Q: The target is ribosomal RNA small subunit methyltransferase A from Bacillota, with this sequence: MKDIAKKANTMYLLEKYNMKATKKFGQNFLIDLNVVQKIVDCTSIDQQTCVIEIGPGIGALTEQLSYRAGHVVSYEIDIRLKDVLNESLQECTNVEVIFQDFLTVDLKQVVHHYKQHYSKVCIVANLPYYITSDILEHIIISQADIDSIHVMVQKEVALKLTDASYHSPLTFMIEGIGQASLDMTISKNVFSPAPRVDSAILSIMMEKTYNPLLTKILKQAFTQKRKTIYNNLKGLFLENTEKILNECGIDLKTRPEQLTIEDYQKLTHYL

The starting minibinder is: KEEKLKALDAFADSFDKVIEFFDELSDEDLKEILKEFYIFLFGGEEDFEEFDREDFKKAMGKAYRAYHKQLKELEEE

Structure prediction before any mutation:
């Protein structure tokens, strides 16, 4: 189907497959072709790129990605979309749809496979906001050789994750692999049904190999959100905790969110 | 099969309403409401003070994945 993201074409598919009556877990479909094309423009993909898409929905973004990329592989958790995507994407010859929970995918192996045929592998995702951090963490921890990540999130989430003064386990994990930016804001009115808030494209450019020991430190450091770094890391370093923090130049009364990525990288040397 | 699918649909519809309601609340109001339910269900408040909006989002993500896992298993029967 051409121009899936046009409202008339989206509504045709939703009515034909009774998807409006089966809406679950806040599914919102893109209904503005120009906005979808601008989203693809933000990704900087070309024919030497394989795109791993997470959450194709009815295929509106998938179609536009397929015109730009050399290959698109889409992971869809919702089995009800099988017949919809078979119709909507039937003319897209470079698209493969896999019905699987993305969090169960061996991403490192999948990316290694596509890197044999494409110079770049990029991830593009449009997912319910409450699973986004799990998806990002899975991608980062996998150590897959990905060039960039582009996720649609709530606007305030993108603002928070790109705010230099905001620190969380996820922001430190992102700093451990590269740089995040808010590339585009997206009106809630280009979705059907409209969500309550505007969206944004959060892009992460991969610049570093992720240190998996960082995840272990961050988990321990943020165990109790109102406690100092000393109190949280005692569960890991025990009687050596004060010595280790002093050797890293870290004040014992500092809160976990007040440390730097460099501080956490130093701490990984004691694991 | 049809009864299980109907139950899954009802659960998902209720969960969507819960998500929408909690998205409209401030972090303070959300914590207050969830604290009363947590104390009622589990009998202690110390662990709840470590529960925030991100923990709620993680729980919702688990429910989302469980729903789709069950749906897929039913469709493959």
């Amino acid at each position: 189907m051409k121009d899936i993201a046009k409202k008339a074409n989206t509504m045709y598919l939703l009515e034909k497959y009774n998807m409006k009556a089966t809406k679950k877990f806040g599914q919102n479909f893109l209904i503005d072709l120009n906005v979808v094309q601008k989203i693809v423009d933000c990704t900087s993909i070309d024919q030497q790129t394989c795109v791993i898409e997470i959450g194709p929905g009815i295929g509106a973004l998938t179609e536009q990605l397929s015109y730009r990329a050399g290959h698109v592989v889409s992971y869809e958790i919702d089995i009800r979309l099988k017949d919809v995507l078979n119709e909507s994407l039937q003319e897209c010859t470079n698209v493969e749809v896999i019905f699987q929970d993305f969090l169960t995918v061996d991403l490192k192996q999948v990316v290694h496979h596509y890197k044999q045929h494409y110079s770049k592998v990029c991830i593009v995702a449009n997912l319910p906001y409450y699973i986004t951090s799990d998806i990002l963490e899975h991608i980062i921890i996998s150590q897959a050789d990905i060039d960039s990540i582009h996720v649609m999130v709530q606007k305030e989430v993108a603002l928070k994750l790109t705010d230099a003064s905001y620190h969380s386990p996820l922001t430190f994990m992102i700093e451990g692999i590269g740089q995040a930016s808010l590339d585009m804001t997206i009106s809630k009115n280009v979705f059907s049904p409209a969500p309550r808030v505007d969206s944004a494209i959060l892009s992460i450019m991969m610049e570093k190999t992720y240190n998996p020991l960082l995840t272990k430190i961050l988990k321990q450091a943020f165990t109790q959100k109102r406690k100092t770094i000393y109190n949280n890391l005692k569960g890991l370093f025990l009687e050596n905790t004060e010595k280790i923090l002093n050797e890293c130049g870290i004040d014992l009364k500092t809160r976990p969110e007040q440390l730097t990525i460099e501080d956490y990288q130093k701490l990984t040397h004691y694991l | 099969k049809e009864e299980k699918l109907k139950a899954l649909d009802a659960f998902a519809d209720s969960f969507d309403k819960v998500i929408e309601f909690f998205d409209e609340l401030s972090d303070e109001d959300l914590k207050e409401i969830l604290k009363e339910f947590y104390i009622f269900l589990f009998g202690g408040e110390e662990d709840f003070e470590e529960f925030d909006r991100e923990d709620f989002k993680k729980a919702m993500g688990k429910a989302y994945r469980a729903y789709h896992k069950q749906l897929k298993e039913l469709e493959e029967e």

A: All structures and binding effects discussed here are computed predictions, not measurements.

Q: The first mutant changes the binder's Y to V at position 64 and K to L at position 72, both in helix 3. Y64 rests against the target's F25, I77, P128, Y130 and I131, and K72 hydrogen-bonds to the target's F99 backbone. I only have budget for mutants that improve binding. Does this qualify?

A: It doesn't; predicted binding falls sharply, and no reliable bound arrangement emerges. Valine is probably too short to cover that hydrophobic patch, though the two mutations can't be separated here.

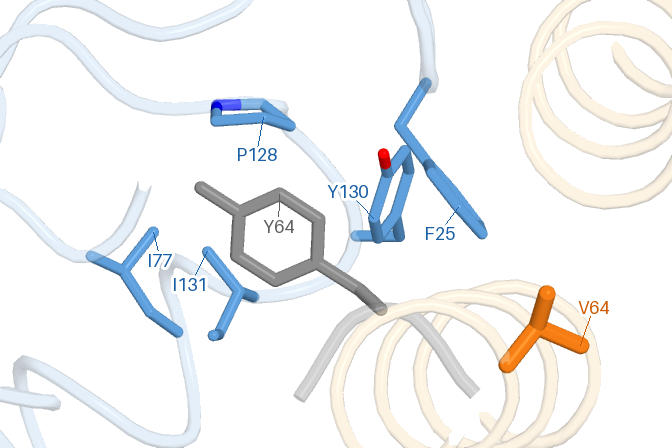
Y to V at position 64 is overlaid on the earlier pose, with the old side chain gray, the new one orange, and target F25, I77, P128, Y130 and I131 blue. Dashes in these pictures mark polar contacts in a single prediction; the description keeps to bonds found in a majority of the models.

Q: Call the best design so far the template. True or false: Y to G at position 64 alone, taking the same ring off that patch, would outperform the template.

A: False, it is predicted to underperform badly, with no dependable placement on the target. Glycine has no side chain to fill the space, and it may also weaken the helix.

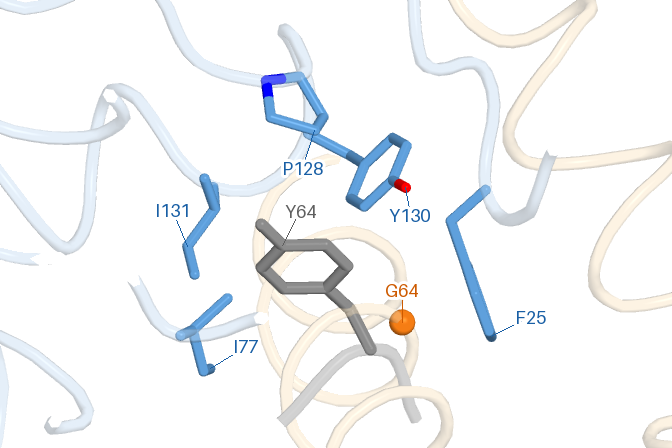
Y to G at position 64 is overlaid on the earlier pose beside target F25, I77, P128, Y130 and I131.

Q: The binder's loop residue D52 lies against target K225 and forms a salt bridge with it. Does D to M at position 52 give a tighter or a looser binder than the template?

A: Much looser, by prediction, and where it would sit is uncertain. Methionine is uncharged, so losing the pairing with that lysine is a likely cause.

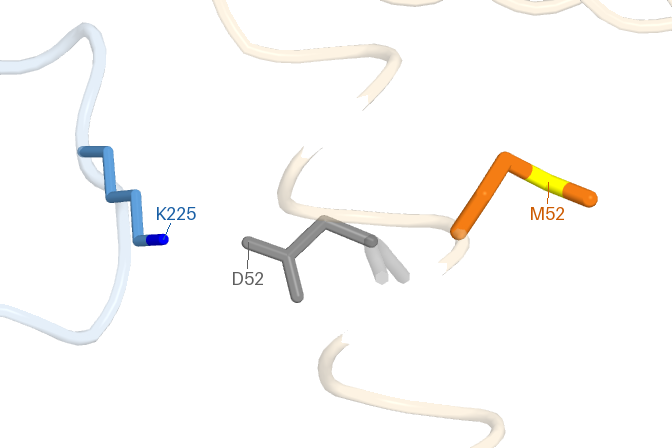
D to M at position 52 is shown with target K225.

Q: In binder helix 3, M60 leans on target Y130. M to K at position 60: good idea or bad idea for binding?

A: Bad idea; predicted binding drops. The lysine still reaches Y130, but binder helix 1 loses contacts: A12 with target F25, D16 with the target's G26 backbone, and I19 with target Y129. A charge beside this aromatic surface may disturb the neighboring packing.

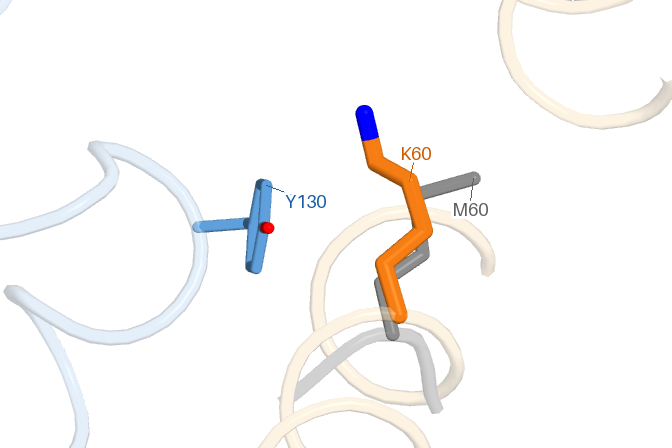
M to K at position 60 is shown with target Y130.

Q: D to Y at position 52 replaces the aspartate that pairs with target K225. Compared with the template, has binding improved?

A: No, modelled binding has declined steeply, and no convincing complex appears. An aromatic ring does no more to rescue this position than methionine does, which suggests a need for a small, negatively charged side chain.

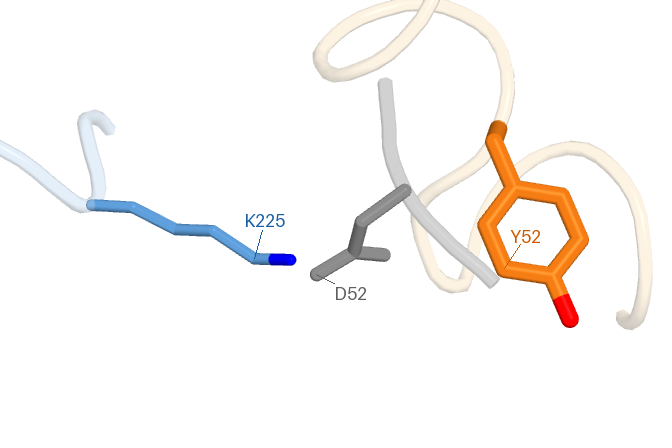
D to Y at position 52 is shown with target K225.

Q: In binder helix 3, R65 forms a salt bridge with target D101 and touches target L103 and I131, while K72 bonds to the target's F99 backbone. Estimate whether R to E at position 65 with K to V at position 72 improves, impairs or maintains binding.

A: It is expected to impair binding severely, leaving no trustworthy pose. Glutamate probably repels D101, and valine's side chain cannot hydrogen-bond, but neither mutation can be blamed alone.

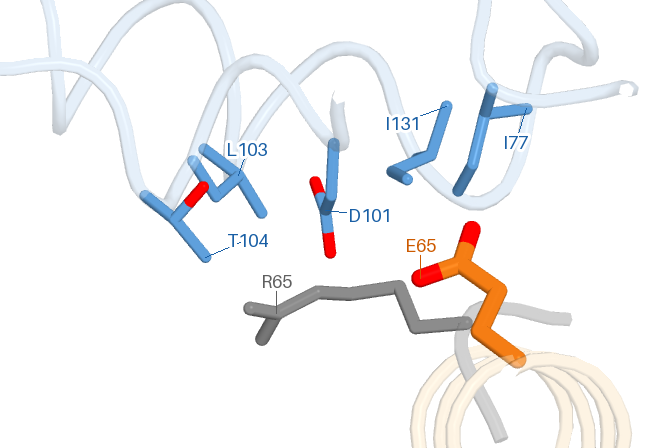
R to E at position 65 is overlaid on the earlier pose beside target I77, D101, L103, T104 and I131.

Q: D23 in binder helix 1 touches and hydrogen-bonds to target Y129. The binder's loop residue E50 touches target Q224 and hydrogen-bonds with target K225. Does D to N at position 23 with E to Q at position 50 qualify for my budget?

A: It doesn't; predicted binding is flat. The amides preserve these contacts except the bond to K225's backbone, so neither negative charge seems essential.

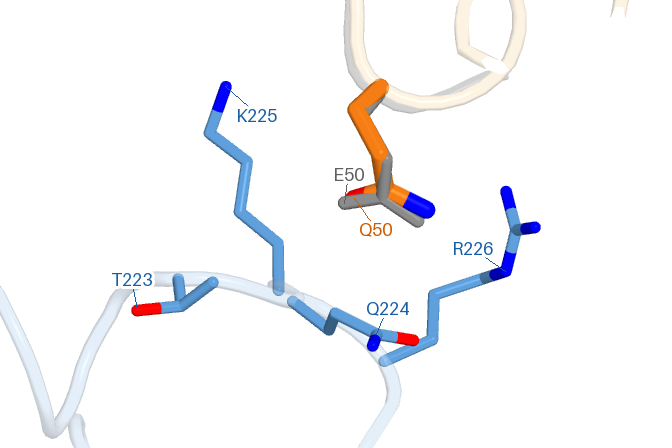
E to Q at position 50 is shown with target T223, Q224, K225 and R226.

Q: D9 in binder helix 1 only grazes target K24. True or false: D to E at position 9 would outperform the template.

A: False, the two are predicted to tie. The longer glutamate lies against K24 and forms salt bridges with it and target R80. Those may only repay the cost of shedding water and immobilizing flexible side chains.

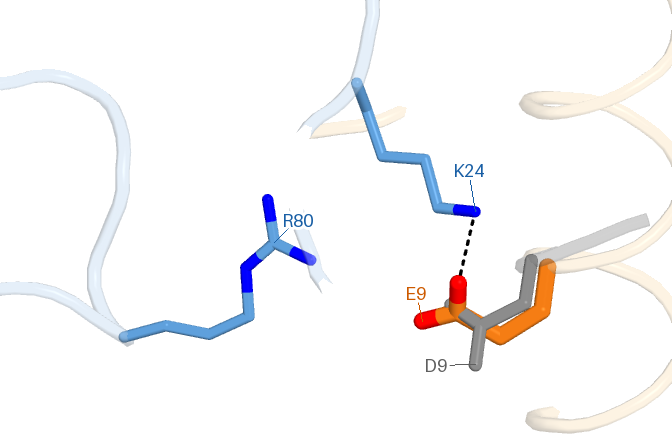
D to E at position 9 is shown with target K24 and R80.

Q: Also in binder helix 1, D16 touches target K24 and F25 and bonds to the backbone of target F25 and G26, while I19 contacts target Y129 and Y130. Is D to S at position 16 with I to V at position 19 tighter or looser?

A: Tighter in the prediction, so this mutant becomes the template. Serine touches K24 and bonds to the backbone of target K23 and F25, valine keeps both tyrosine contacts, and binder K72 now meets target I79. Smaller side chains may seat the helix more comfortably, though this pair doesn't reveal each one's share.

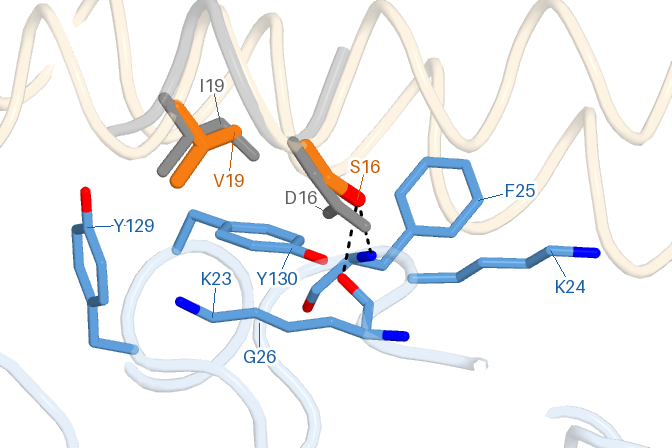
D to S at position 16 and I to V at position 19 are shown with target K23, K24, F25, G26, Y129 and Y130.

Q: D55 in binder helix 3 also has a salt bridge to target K225. D to S at position 55: good idea or bad idea?

A: Bad idea; computed binding drops. Serine makes no lasting contact with the target, suggesting that K225 favors another acidic partner alongside binder D52.

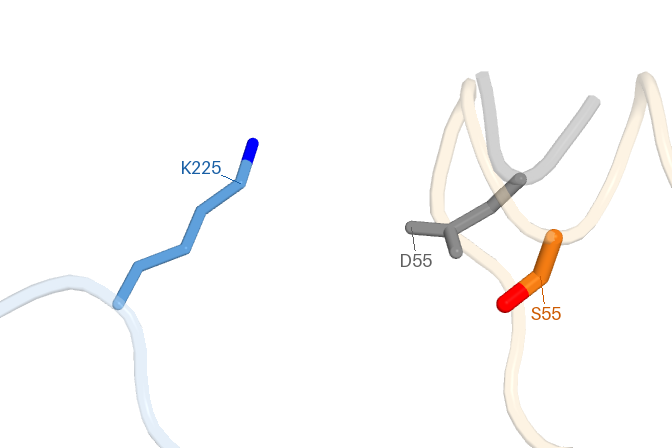
D to S at position 55 is shown with target K225.

Q: In binder helix 3, K57 lies along target Y129 and Y130, and E75 touches target I79. With K to I at position 57 and E to L at position 75, has binding improved over the template?

A: No, predicted binding is on a par. Isoleucine keeps only Y130, and leucine just brushes target I79 and R80. The binder's V19 backbone gains a bond to Y129, its F21 replaces E24 in packing against target R196, and its E54 takes over D55's bridge to target K225. These exchanges may cancel out, and the template stays.

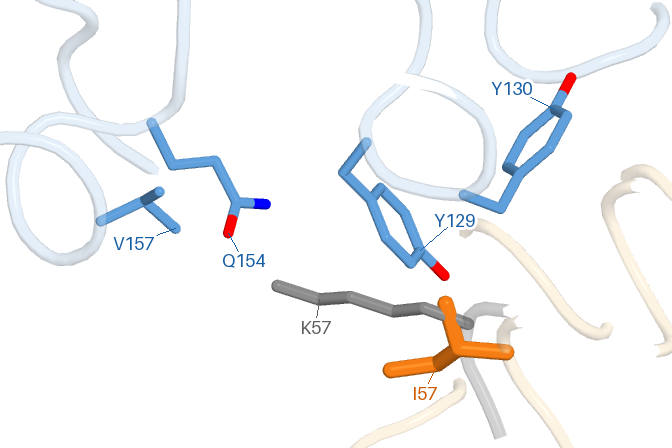
K to I at position 57 is shown with target Y129, Y130, Q154 and V157.

Q: In the template, F21 of helix 1 has no consistent contact with the target. Estimate whether F to N at position 21 improves, impairs or maintains binding.

A: It is expected to improve binding greatly, and this becomes the template. Asparagine hydrogen-bonds to target R196, as does the binder's E20 backbone. Target Y129 gains a bond with the binder's V19 backbone and packing from binder F22. Meanwhile binder A12 leaves target K24, S16 loses its bond to target K23, and E24 stops packing against R196. Replacing a bulky ring with a small polar group may let the helix settle better against these target loops.

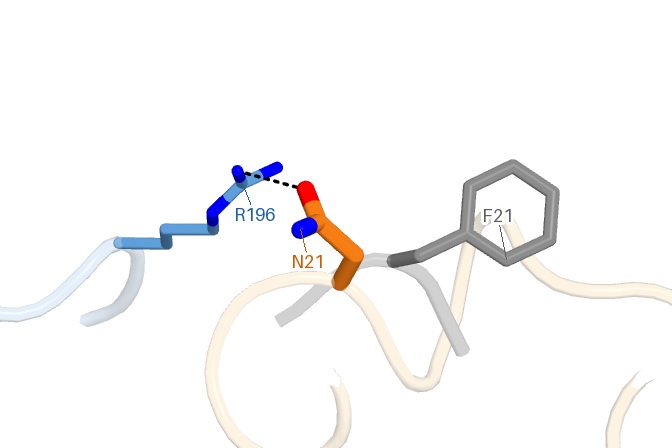
F to N at position 21 is shown with target R196.

Q: Binder S16 now touches target K24 and bonds to the target's F25 backbone. Does going back, S to D at position 16, earn a place in my budget?

A: It doesn't; predicted binding goes down. Yet aspartate bonds to the backbone of target K24, F25 and G26, and binder A12 and D13 gain contacts with K24. Target R80 trades its bridge with binder D9 for a bond with binder Y67, and binder R65 leaves target I77. The contacts don't readily explain the decline; partly burying a charge may cost more than the bonds return. Serine stays.

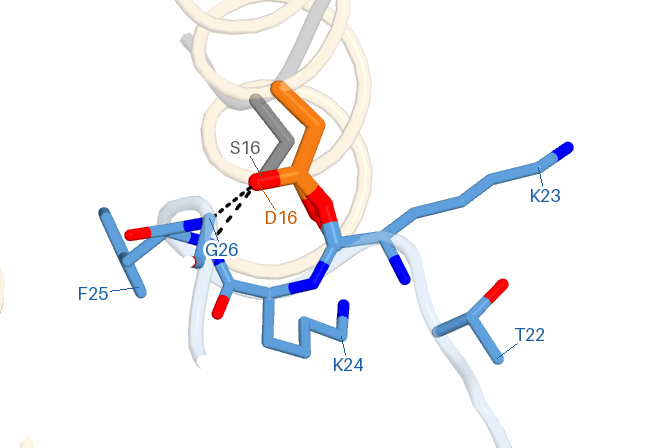
S to D at position 16 is shown with target T22, K23, K24, F25 and G26.

Q: Binder Y64 now sits against target F25, I77 and Y130. True or false: Y to W at position 64 would outperform the template.

A: False, the prediction is a tie, so tyrosine stays. Tryptophan keeps those contacts, adds target I131 and hydrogen-bonds to Y130, while binder Y67 bonds to target R80. Given the valine and glycine mutants, the patch seems to want a large aromatic, with no reward for extra bulk.

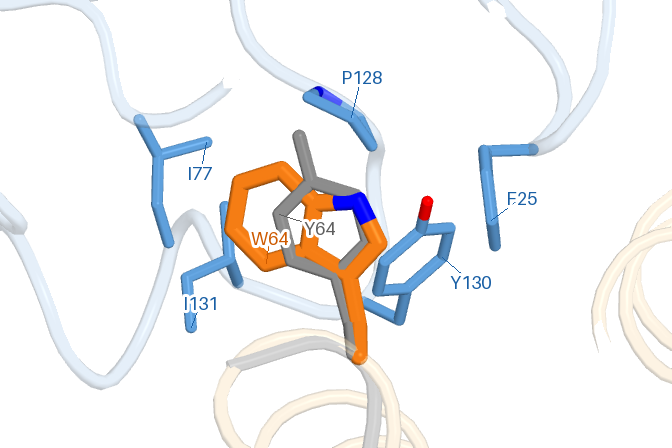
Y to W at position 64 is shown with target F25, I77, P128, Y130 and I131.

Q: One helical turn along, binder Y67 rests on target F25. Is Y to Q at position 67 tighter or looser than the template?

A: Far looser, as modelled. Glutamine finds no stable partner. Although binder Y64 gains target P128, binder A12 and S16 lose their contacts with F25, and the binder's E20 backbone loses its bond to target R196. The ring probably helps enclose F25 between the binder's helices.

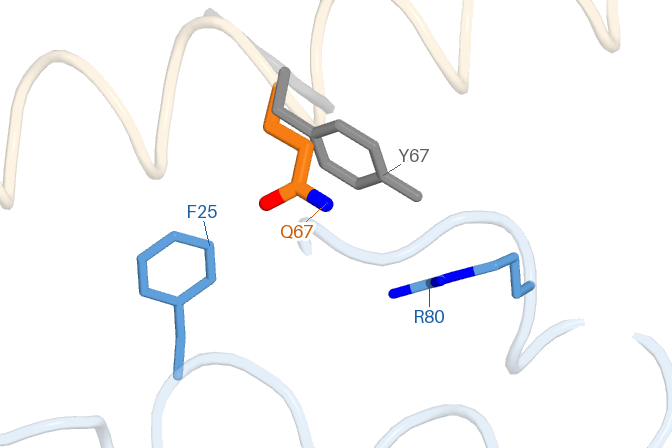
Y to Q at position 67 is shown with target F25 and R80.

Q: E24 in binder helix 1 forms a salt bridge with target R196. E to K at position 24: good idea or bad idea?

A: Neither, really. Predicted binding holds steady, and the template stays. Lysine makes no persistent contact, binder E20 and N21 lose their hydrogen bonds to R196, and target R80 switches from binder D9 to Y67. The contacts don't explain this tolerance, which suggests that N21's benefit goes beyond its bond to R196.

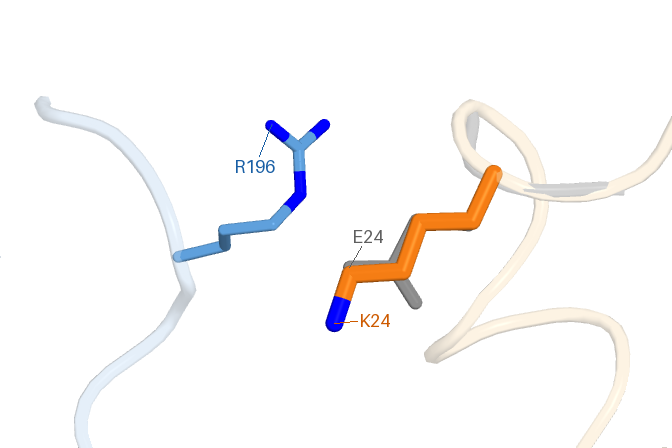
E to K at position 24 is shown with target R196.

Q: Binder D52 pairs with target K225, and binder Y67 covers target F25. With D to N at position 52 and Y to K at position 67, has binding improved over the template?

A: No, predicted binding has declined drastically, with no credible bound structure. Asparagine lacks the negative charge and lysine lacks the ring. Earlier mutants suggest that either loss could be enough.

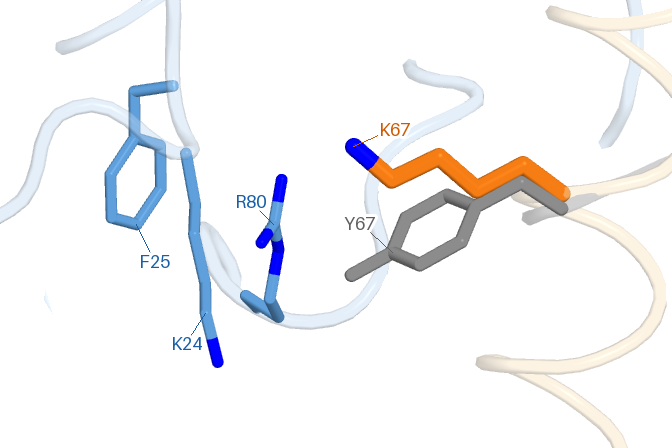
Y to K at position 67 is shown with target K24, F25 and R80.

Q: Which design comes out best overall?

A: The one carrying D to S at position 16, I to V at position 19 and F to N at position 21, which is predicted to bind far better than the start: KEEKLKALDAFADSFSKVVENFDELSDEDLKEILKEFYIFLFGGEEDFEEFDREDFKKAMGKAYRAYHKQLKELEEE

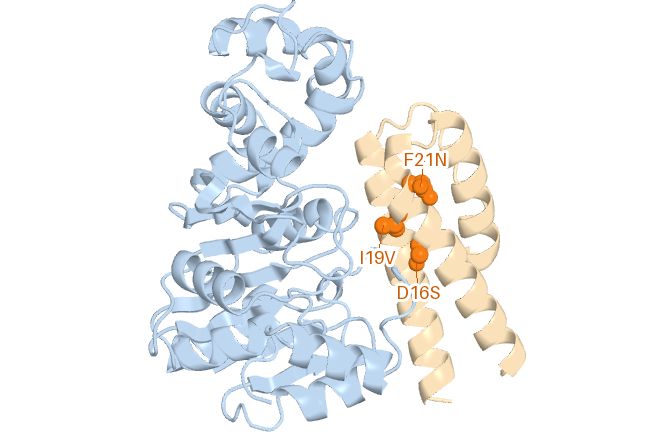
The whole final complex shows the target in pale blue and the binder in pale orange, with side chains that differ from the start as orange spheres.

Q: What does this target want from a binder?

A: The predictions favor aromatic rings at binder positions 64 and 67: tyrosine or tryptophan at 64 against target F25, I77 and Y130, and tyrosine at 67 against F25. They favor aspartates at binder positions 52 and 55 facing target K225, and methionine over lysine at 60. Arginine at 65, opposite target D101, also looks worth keeping, though that evidence comes from a double mutant.

In binder helix 1, they favor small, neutral polar side chains, serine at 16 and especially asparagine at 21. Valine fits at 19, but its own contribution is unknown. Binder positions 9, 23, 24, 50, 57 and 75 tolerate the mutations tried.

The predictions argue against stripping the rings at 64 and 67, removing the acids around target K225, or counting on extra contacts alone to raise predicted affinity.